Side-chain changes in a minibinder against a NUDIX domain-containing protein

The target was a NUDIX domain-containing protein from Bacteria candidate phyla.

Target sequence: MGKLPGIFNVAVEAVIVKNGKVLITQRSFERSHAPGEWEIITGRVDQGETFEEALKREVKEEVNLVVEPLQPFNTFHFFRGPEKAEHLGVSFLCEYVSGEIALNDKEQIAYKWTTPKAALSLIKDISIINSIHKLEEII

Starting binder sequence: METEEERKARLLRIQFLTKLLFQFGFALGSRRTQRKIIQLLKDKGELEAMYQVLKKKYEAATDPKKREILKKAMEFVKENM

The predicted pose of the binder on its target:
């Protein structure tokens, strides 16, 4: 008899595609997890949201862009915070629709539109690297 | 009036969305992806451009399975013009 399922937070990862490039951002040095590291925009799904609503909200909050979530293409799993809260996440391809980047400087301090291959030179997180490898199979 | 940079961006967007329509929309049969891509292209008036990209891919393809998938994608795009 296996154990009963625990409680999970849900996360989304927004892989934003514009002109054949993807958006990566650099975490603020004030953040508790992975300060100063390059990443793809992620966030928690709030109670009552769909994946698409969470993706649109997080992208708008973090970088002020309008995107259309198109296709889930990867899943991931991690623990975060002092309580080591367990998370399951889904990566989505998102099409850039409109807007000019304005960073939420409490969260992000820099950005790049880059190729998936070039992003690998900056990103250290294994989960994000896996997403980029799957992305390379698509774009 | 469209600049050269805008034209290049439009072509890259159409190529990306065409690849998604082929791979996820029709090779894997995702109706959700079919609907989202069609809506994005309708909003920009770009369905004819995608049809021409698909047609060129169909004319170049020799694999019967790939040709069948491309033909279905072309018919779908044409139905929505």

Every structure, and every gain, loss or tie described here, was estimated by computation rather than measured.

1. The mutant p.Lys56Glu ranked about level with the template, initially the starting binder, and was not kept. Position 56, in the binder's third helix, made no lasting target contact as either lysine or glutamate, which probably explains why reversing its charge mattered so little.

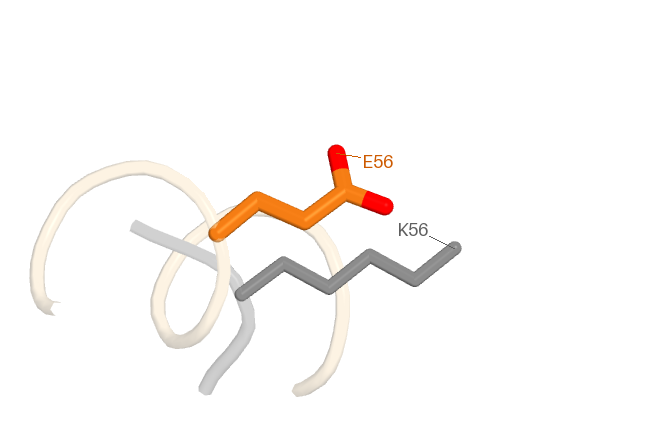
The change p.Lys56Glu, with no target residue near enough to draw; close-ups show old side chains in gray, new ones in orange and target residues in blue. In every panel, a dashed line is a polar contact in that particular model; the discussion ignores those that don't recur across predictions.

2. The change p.Lys36Glu was computed to be strongly unfavorable. In the binder's second helix, Lys36 had formed salt bridges with target Glu52 and Glu68, hydrogen-bonded to the Pro69 backbone and rested against Pro69 and Leu70. The mutant could not be placed reliably on the target, plausibly because its new carboxylate was repelled by those glutamates.

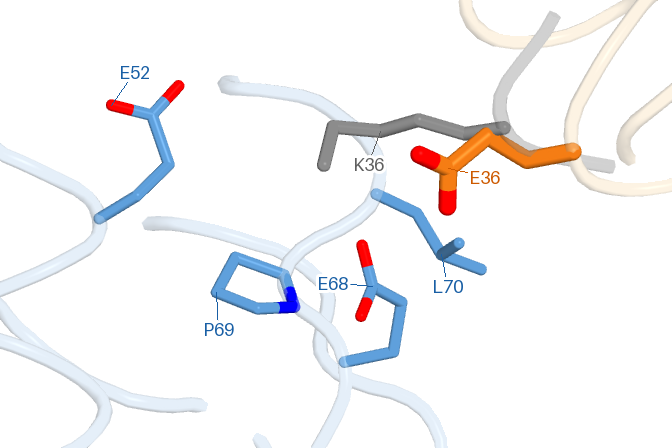
The change p.Lys36Glu with target Glu52, Glu68, Pro69 and Leu70.

3. Predicted affinity was lower for p.Gln23Leu/p.Arg32Lys/p.Leu40Ala, and its binding mode was uncertain. In the template, first-helix Gln23 only grazed target Glu137 and Ile138. In the second helix, Arg32 paired with target Glu52 and hydrogen-bonded to the Leu70 backbone, while Leu40 lay against target Glu68, Leu70 and Glu95. Alanine may have left that patch uncovered, but the three effects could not be separated.

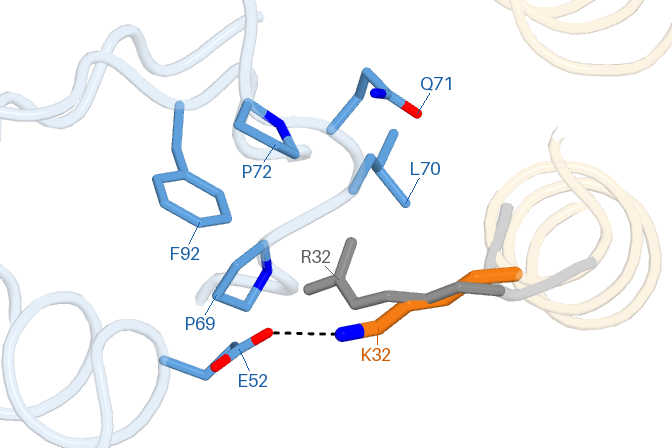
The change p.Arg32Lys with target Glu52 and Pro69 to Pro72.

4. The mutant p.Leu12Thr/p.Thr33Tyr/p.Leu40Trp came out far behind in the prediction, with no dependable docked structure. Binder Leu12, in the first helix, had touched the target's loop residue Asn19, and Thr33, in the second, had hydrogen-bonded to target Gln71. Aromatic rings at binder positions 33 and 40 may have crowded the target's strand surface, although no change was tested alone.

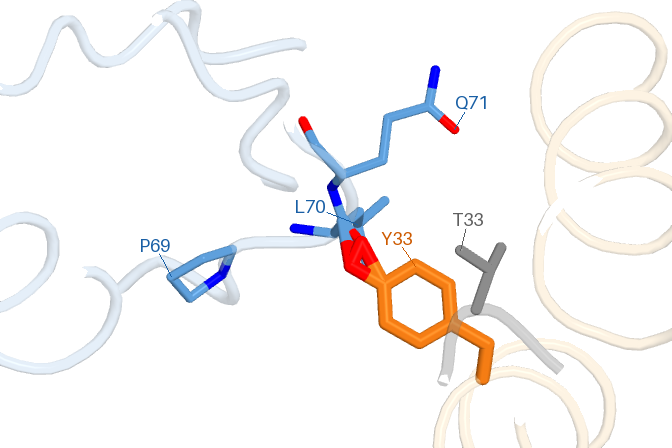
The change p.Thr33Tyr with target Pro69, Leu70 and Gln71.

5. With p.Lys36Leu, the binder ranked worse and its placement was unresolved. Leucine offered hydrocarbon surface but could neither form salt bridges nor donate a side-chain hydrogen bond. Nonpolar contact alone therefore seemed insufficient beside target Glu52 and Glu68.

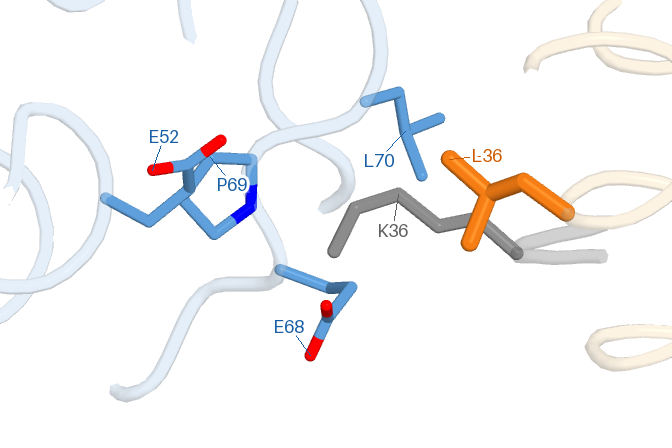
The change p.Lys36Leu with target Glu52, Glu68, Pro69 and Leu70.

6. Predicted affinity was essentially unchanged by p.Lys36His, and the template was retained. Histidine gave up the salt bridges but hydrogen-bonded to target Glu68 and lay against Glu68 and Leu70. Elsewhere, binder Phe16 gained contact with target Leu70, while binder Leu20, Arg32 and Leu40 lost their contacts with target Leu93, the Leu70 backbone and Glu95, respectively. Together, the position 36 mutants suggested that a hydrogen-bond donor mattered more than a full positive charge.

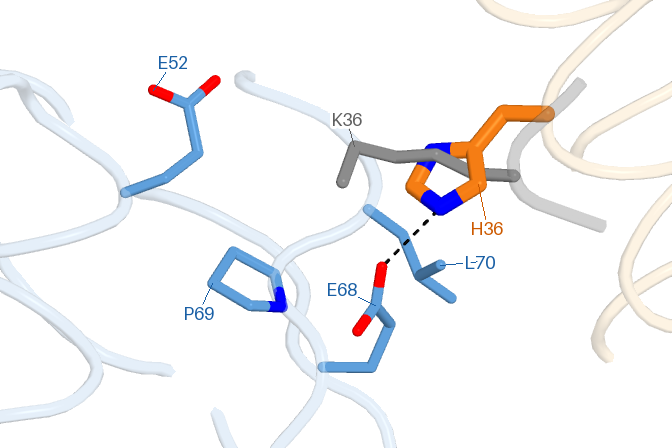
The change p.Lys36His with target Glu52, Glu68, Pro69 and Leu70.

7. The pair p.Leu12Tyr/p.Phe16Ile ranked much worse and gave no trustworthy arrangement of the complex. In the binder's first helix, Phe16 had covered the hydrophobic target residues Val17 and Ile139. Isoleucine may have been too short to span them, or tyrosine too bulky beside target Asn19.

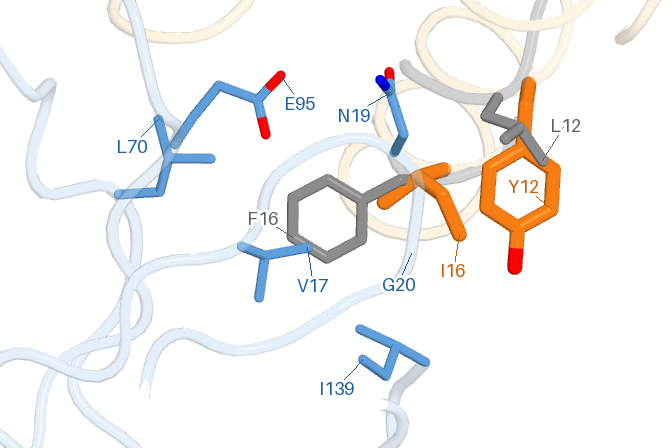
The changes p.Leu12Tyr/p.Phe16Ile with target Val17, Asn19, Gly20 and Ile139.

8. A large drop in predicted affinity followed p.Thr33His/p.Leu40Ala, whose position on the target was undetermined. It replaced the hydroxyl that had bonded to target Gln71 with a ring and cut back the side chain covering target Glu68, Leu70 and Glu95. Either change could have been responsible.

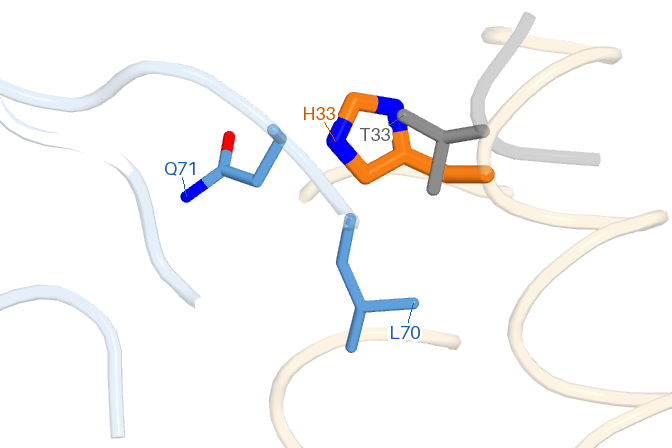
The change p.Thr33His with target Leu70 and Gln71.

9. On its own, p.Arg13Tyr was computed to be highly unfavorable, leaving no credible bound model. Arg13, in the binder's first helix, had lain against target Glu95. A flexible, positive side chain presumably suited this acidic neighbor better than a rigid, neutral ring.

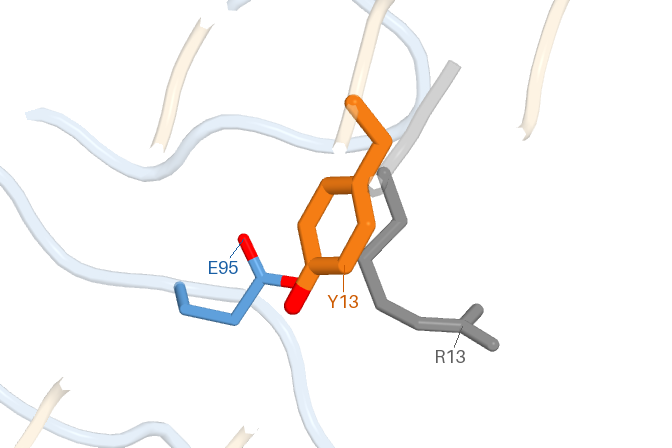
The change p.Arg13Tyr with target Glu95.

10. The mutant p.Thr18Ser/p.Arg32Lys ranked better and became the template. First-helix position 18 had no persistent target contact before or after. Binder Lys32 preserved the salt bridge with target Glu52 but lacked arginine's hydrogen bond to the Leu70 backbone. These contacts did not explain the gain, and neither change could be credited alone.

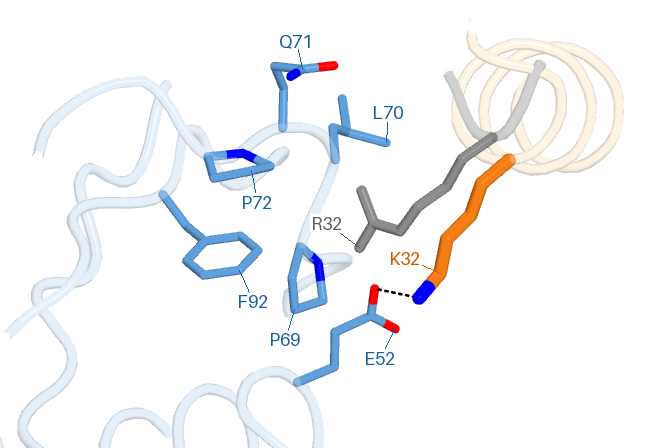
The change p.Arg32Lys with target Glu52 and Pro69 to Pro72.

11. The change p.Lys32Glu was computed to be roughly neutral and was not adopted. It exchanged the salt bridge with target Glu52 for two negative charges close together. The tie suggested that this ion pair contributed little, perhaps because water screened the charges.

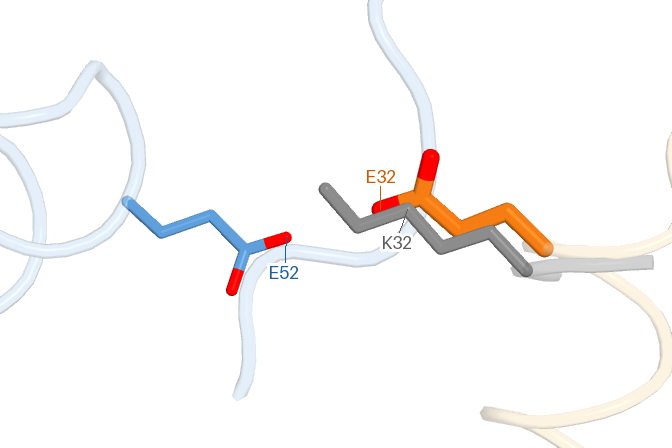
The change p.Lys32Glu with target Glu52.

12. The mutant p.Thr3Ser/p.Lys8Glu/p.Leu12Ala came out ahead in the prediction, and all three changes were carried forward. Binder positions 3, in a loop, and 8, in the first helix, had no regular target partner in either form. Ala12 still touched target Asn19, and binder Lys36 gained packing against target Glu68. The smaller residue may have let the helix settle more comfortably, though its effect was not isolated.

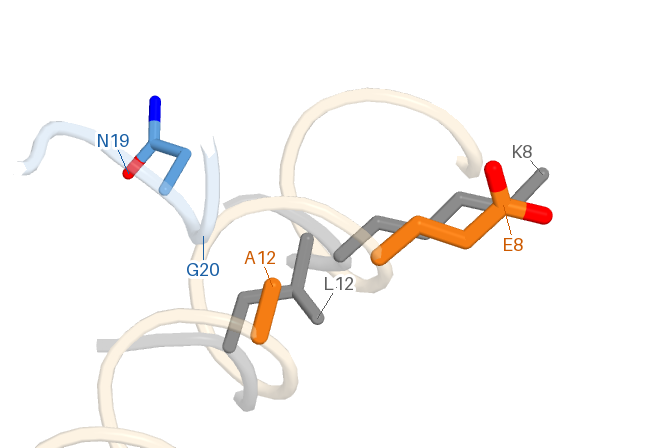
The changes p.Lys8Glu/p.Leu12Ala with target Asn19 and Gly20.

13. Against this new template, p.Ala12His ranked worse. Histidine still met target Asn19, but binder Thr33 lost a hydrogen bond that the template made to the target's Leu70 backbone, and binder Lys36 no longer packed against Glu68. The larger side chain may have nudged the binder enough to disturb its second helix.

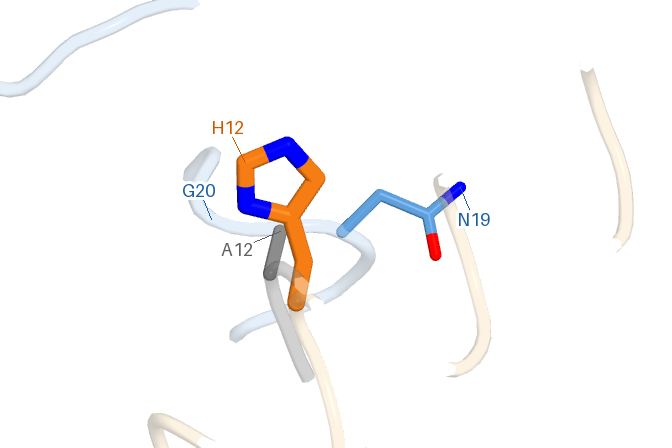
The change p.Ala12His with target Asn19 and Gly20.

14. Predicted affinity fell with p.Lys19Gln. In the template's first helix, Lys19 lay along target Ile139 and hydrogen-bonded to its backbone, whereas glutamine merely brushed Ile138. Lysine's reach and charge probably suited the end of the target chain better.

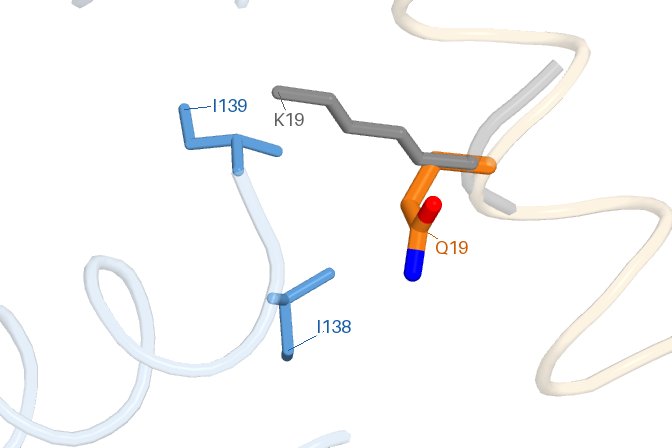
The change p.Lys19Gln with target Ile138 and Ile139.

15. The change p.Leu20Val was computed to be strongly favorable, and this mutant became the template. First-helix Leu20 had pressed against target Leu70 and Leu93, which valine scarcely reached. Binder Phe16 gained contact with target Leu70, and binder Leu40 shifted from Leu70 to Glu68. Shortening the side chain may have relieved crowding, although the contacts did not fully explain so large a gain.

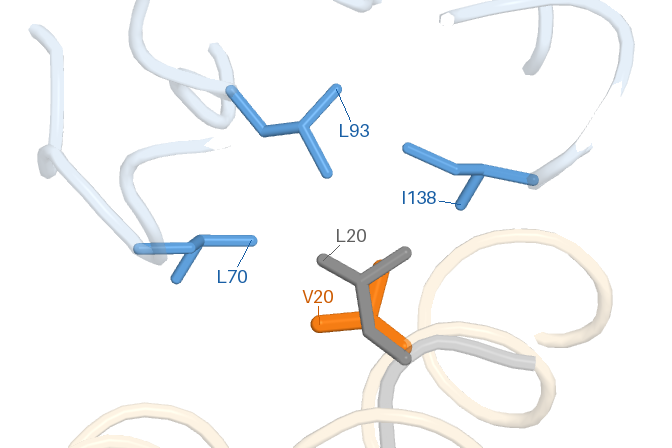
The change p.Leu20Val with target Leu70, Leu93 and Ile138.

16. The mutant p.Ala9Leu/p.Phe16Val/p.Thr33Trp ranked far worse and could not be docked with confidence. It enlarged first-helix Ala9, which had touched target Asn19, shrank the residue covering target Val17, Leu70 and Ile139, and removed the hydroxyl at the site bonded to target Gln71 and the Leu70 backbone. Crowding, lost packing and lost hydrogen bonds were all possible causes.

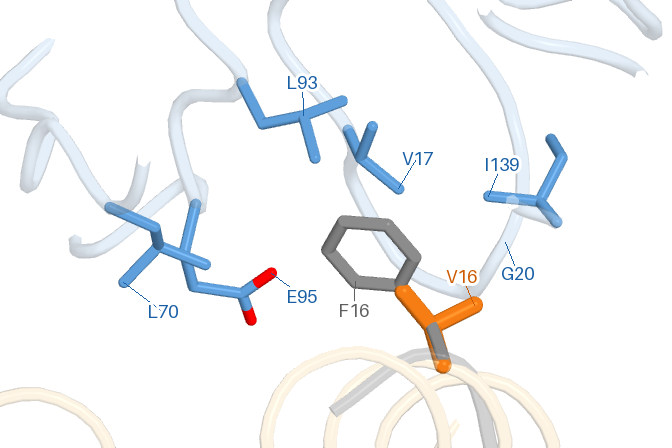
The change p.Phe16Val, laid onto the template's pose, with target Val17, Leu70, Leu93 and Ile139.

The best design overall was mutant 15, carrying p.Thr3Ser/p.Lys8Glu/p.Leu12Ala/p.Thr18Ser/p.Leu20Val/p.Arg32Lys. It ranked far better than the starting binder, and its interface was predicted with confidence.

Final binder sequence: MESEEEREARLARIQFLSKVLFQFGFALGSRKTQRKIIQLLKDKGELEAMYQVLKKKYEAATDPKKREILKKAMEFVKENM

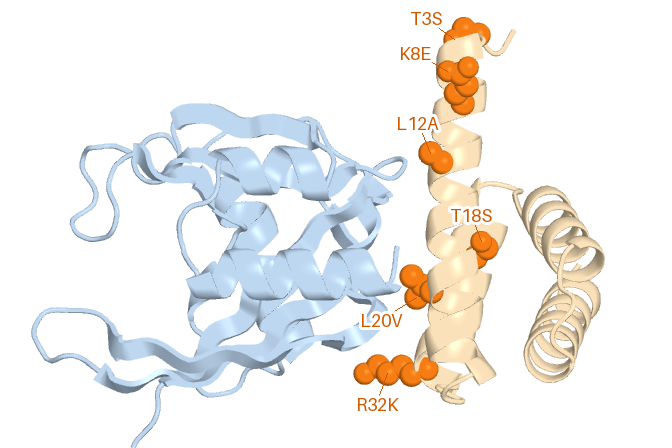
The whole final complex, with the target in pale blue, the binder in pale orange and side chains that differ from the start as orange spheres.

For this target, the predictions favored a hydrogen-bond donor, lysine or histidine, at binder position 36 beside target Glu68. They also favored long, positive side chains at position 13, which finally formed a salt bridge with target Glu95, and at position 19, against target Ile139. Smaller residues were preferred in two places: alanine over histidine at position 12, facing target Asn19, and valine over leucine at position 20, near target Leu70 and Leu93. Position 32 tolerated either charge.

Binder Ala9, Phe16, Thr33 and Leu40 supplied a close fit, hydrophobic cover and hydrogen bonds. Mutants replacing them all ranked worse, but always carried several changes, so the case for keeping each was less certain. Phe24, against target Gln71 and Ile138, was never varied. The predictions argued against glutamate or leucine at binder position 36, tyrosine at 13, glutamine at 19 and, more tentatively, bulky rings at 12 and 33.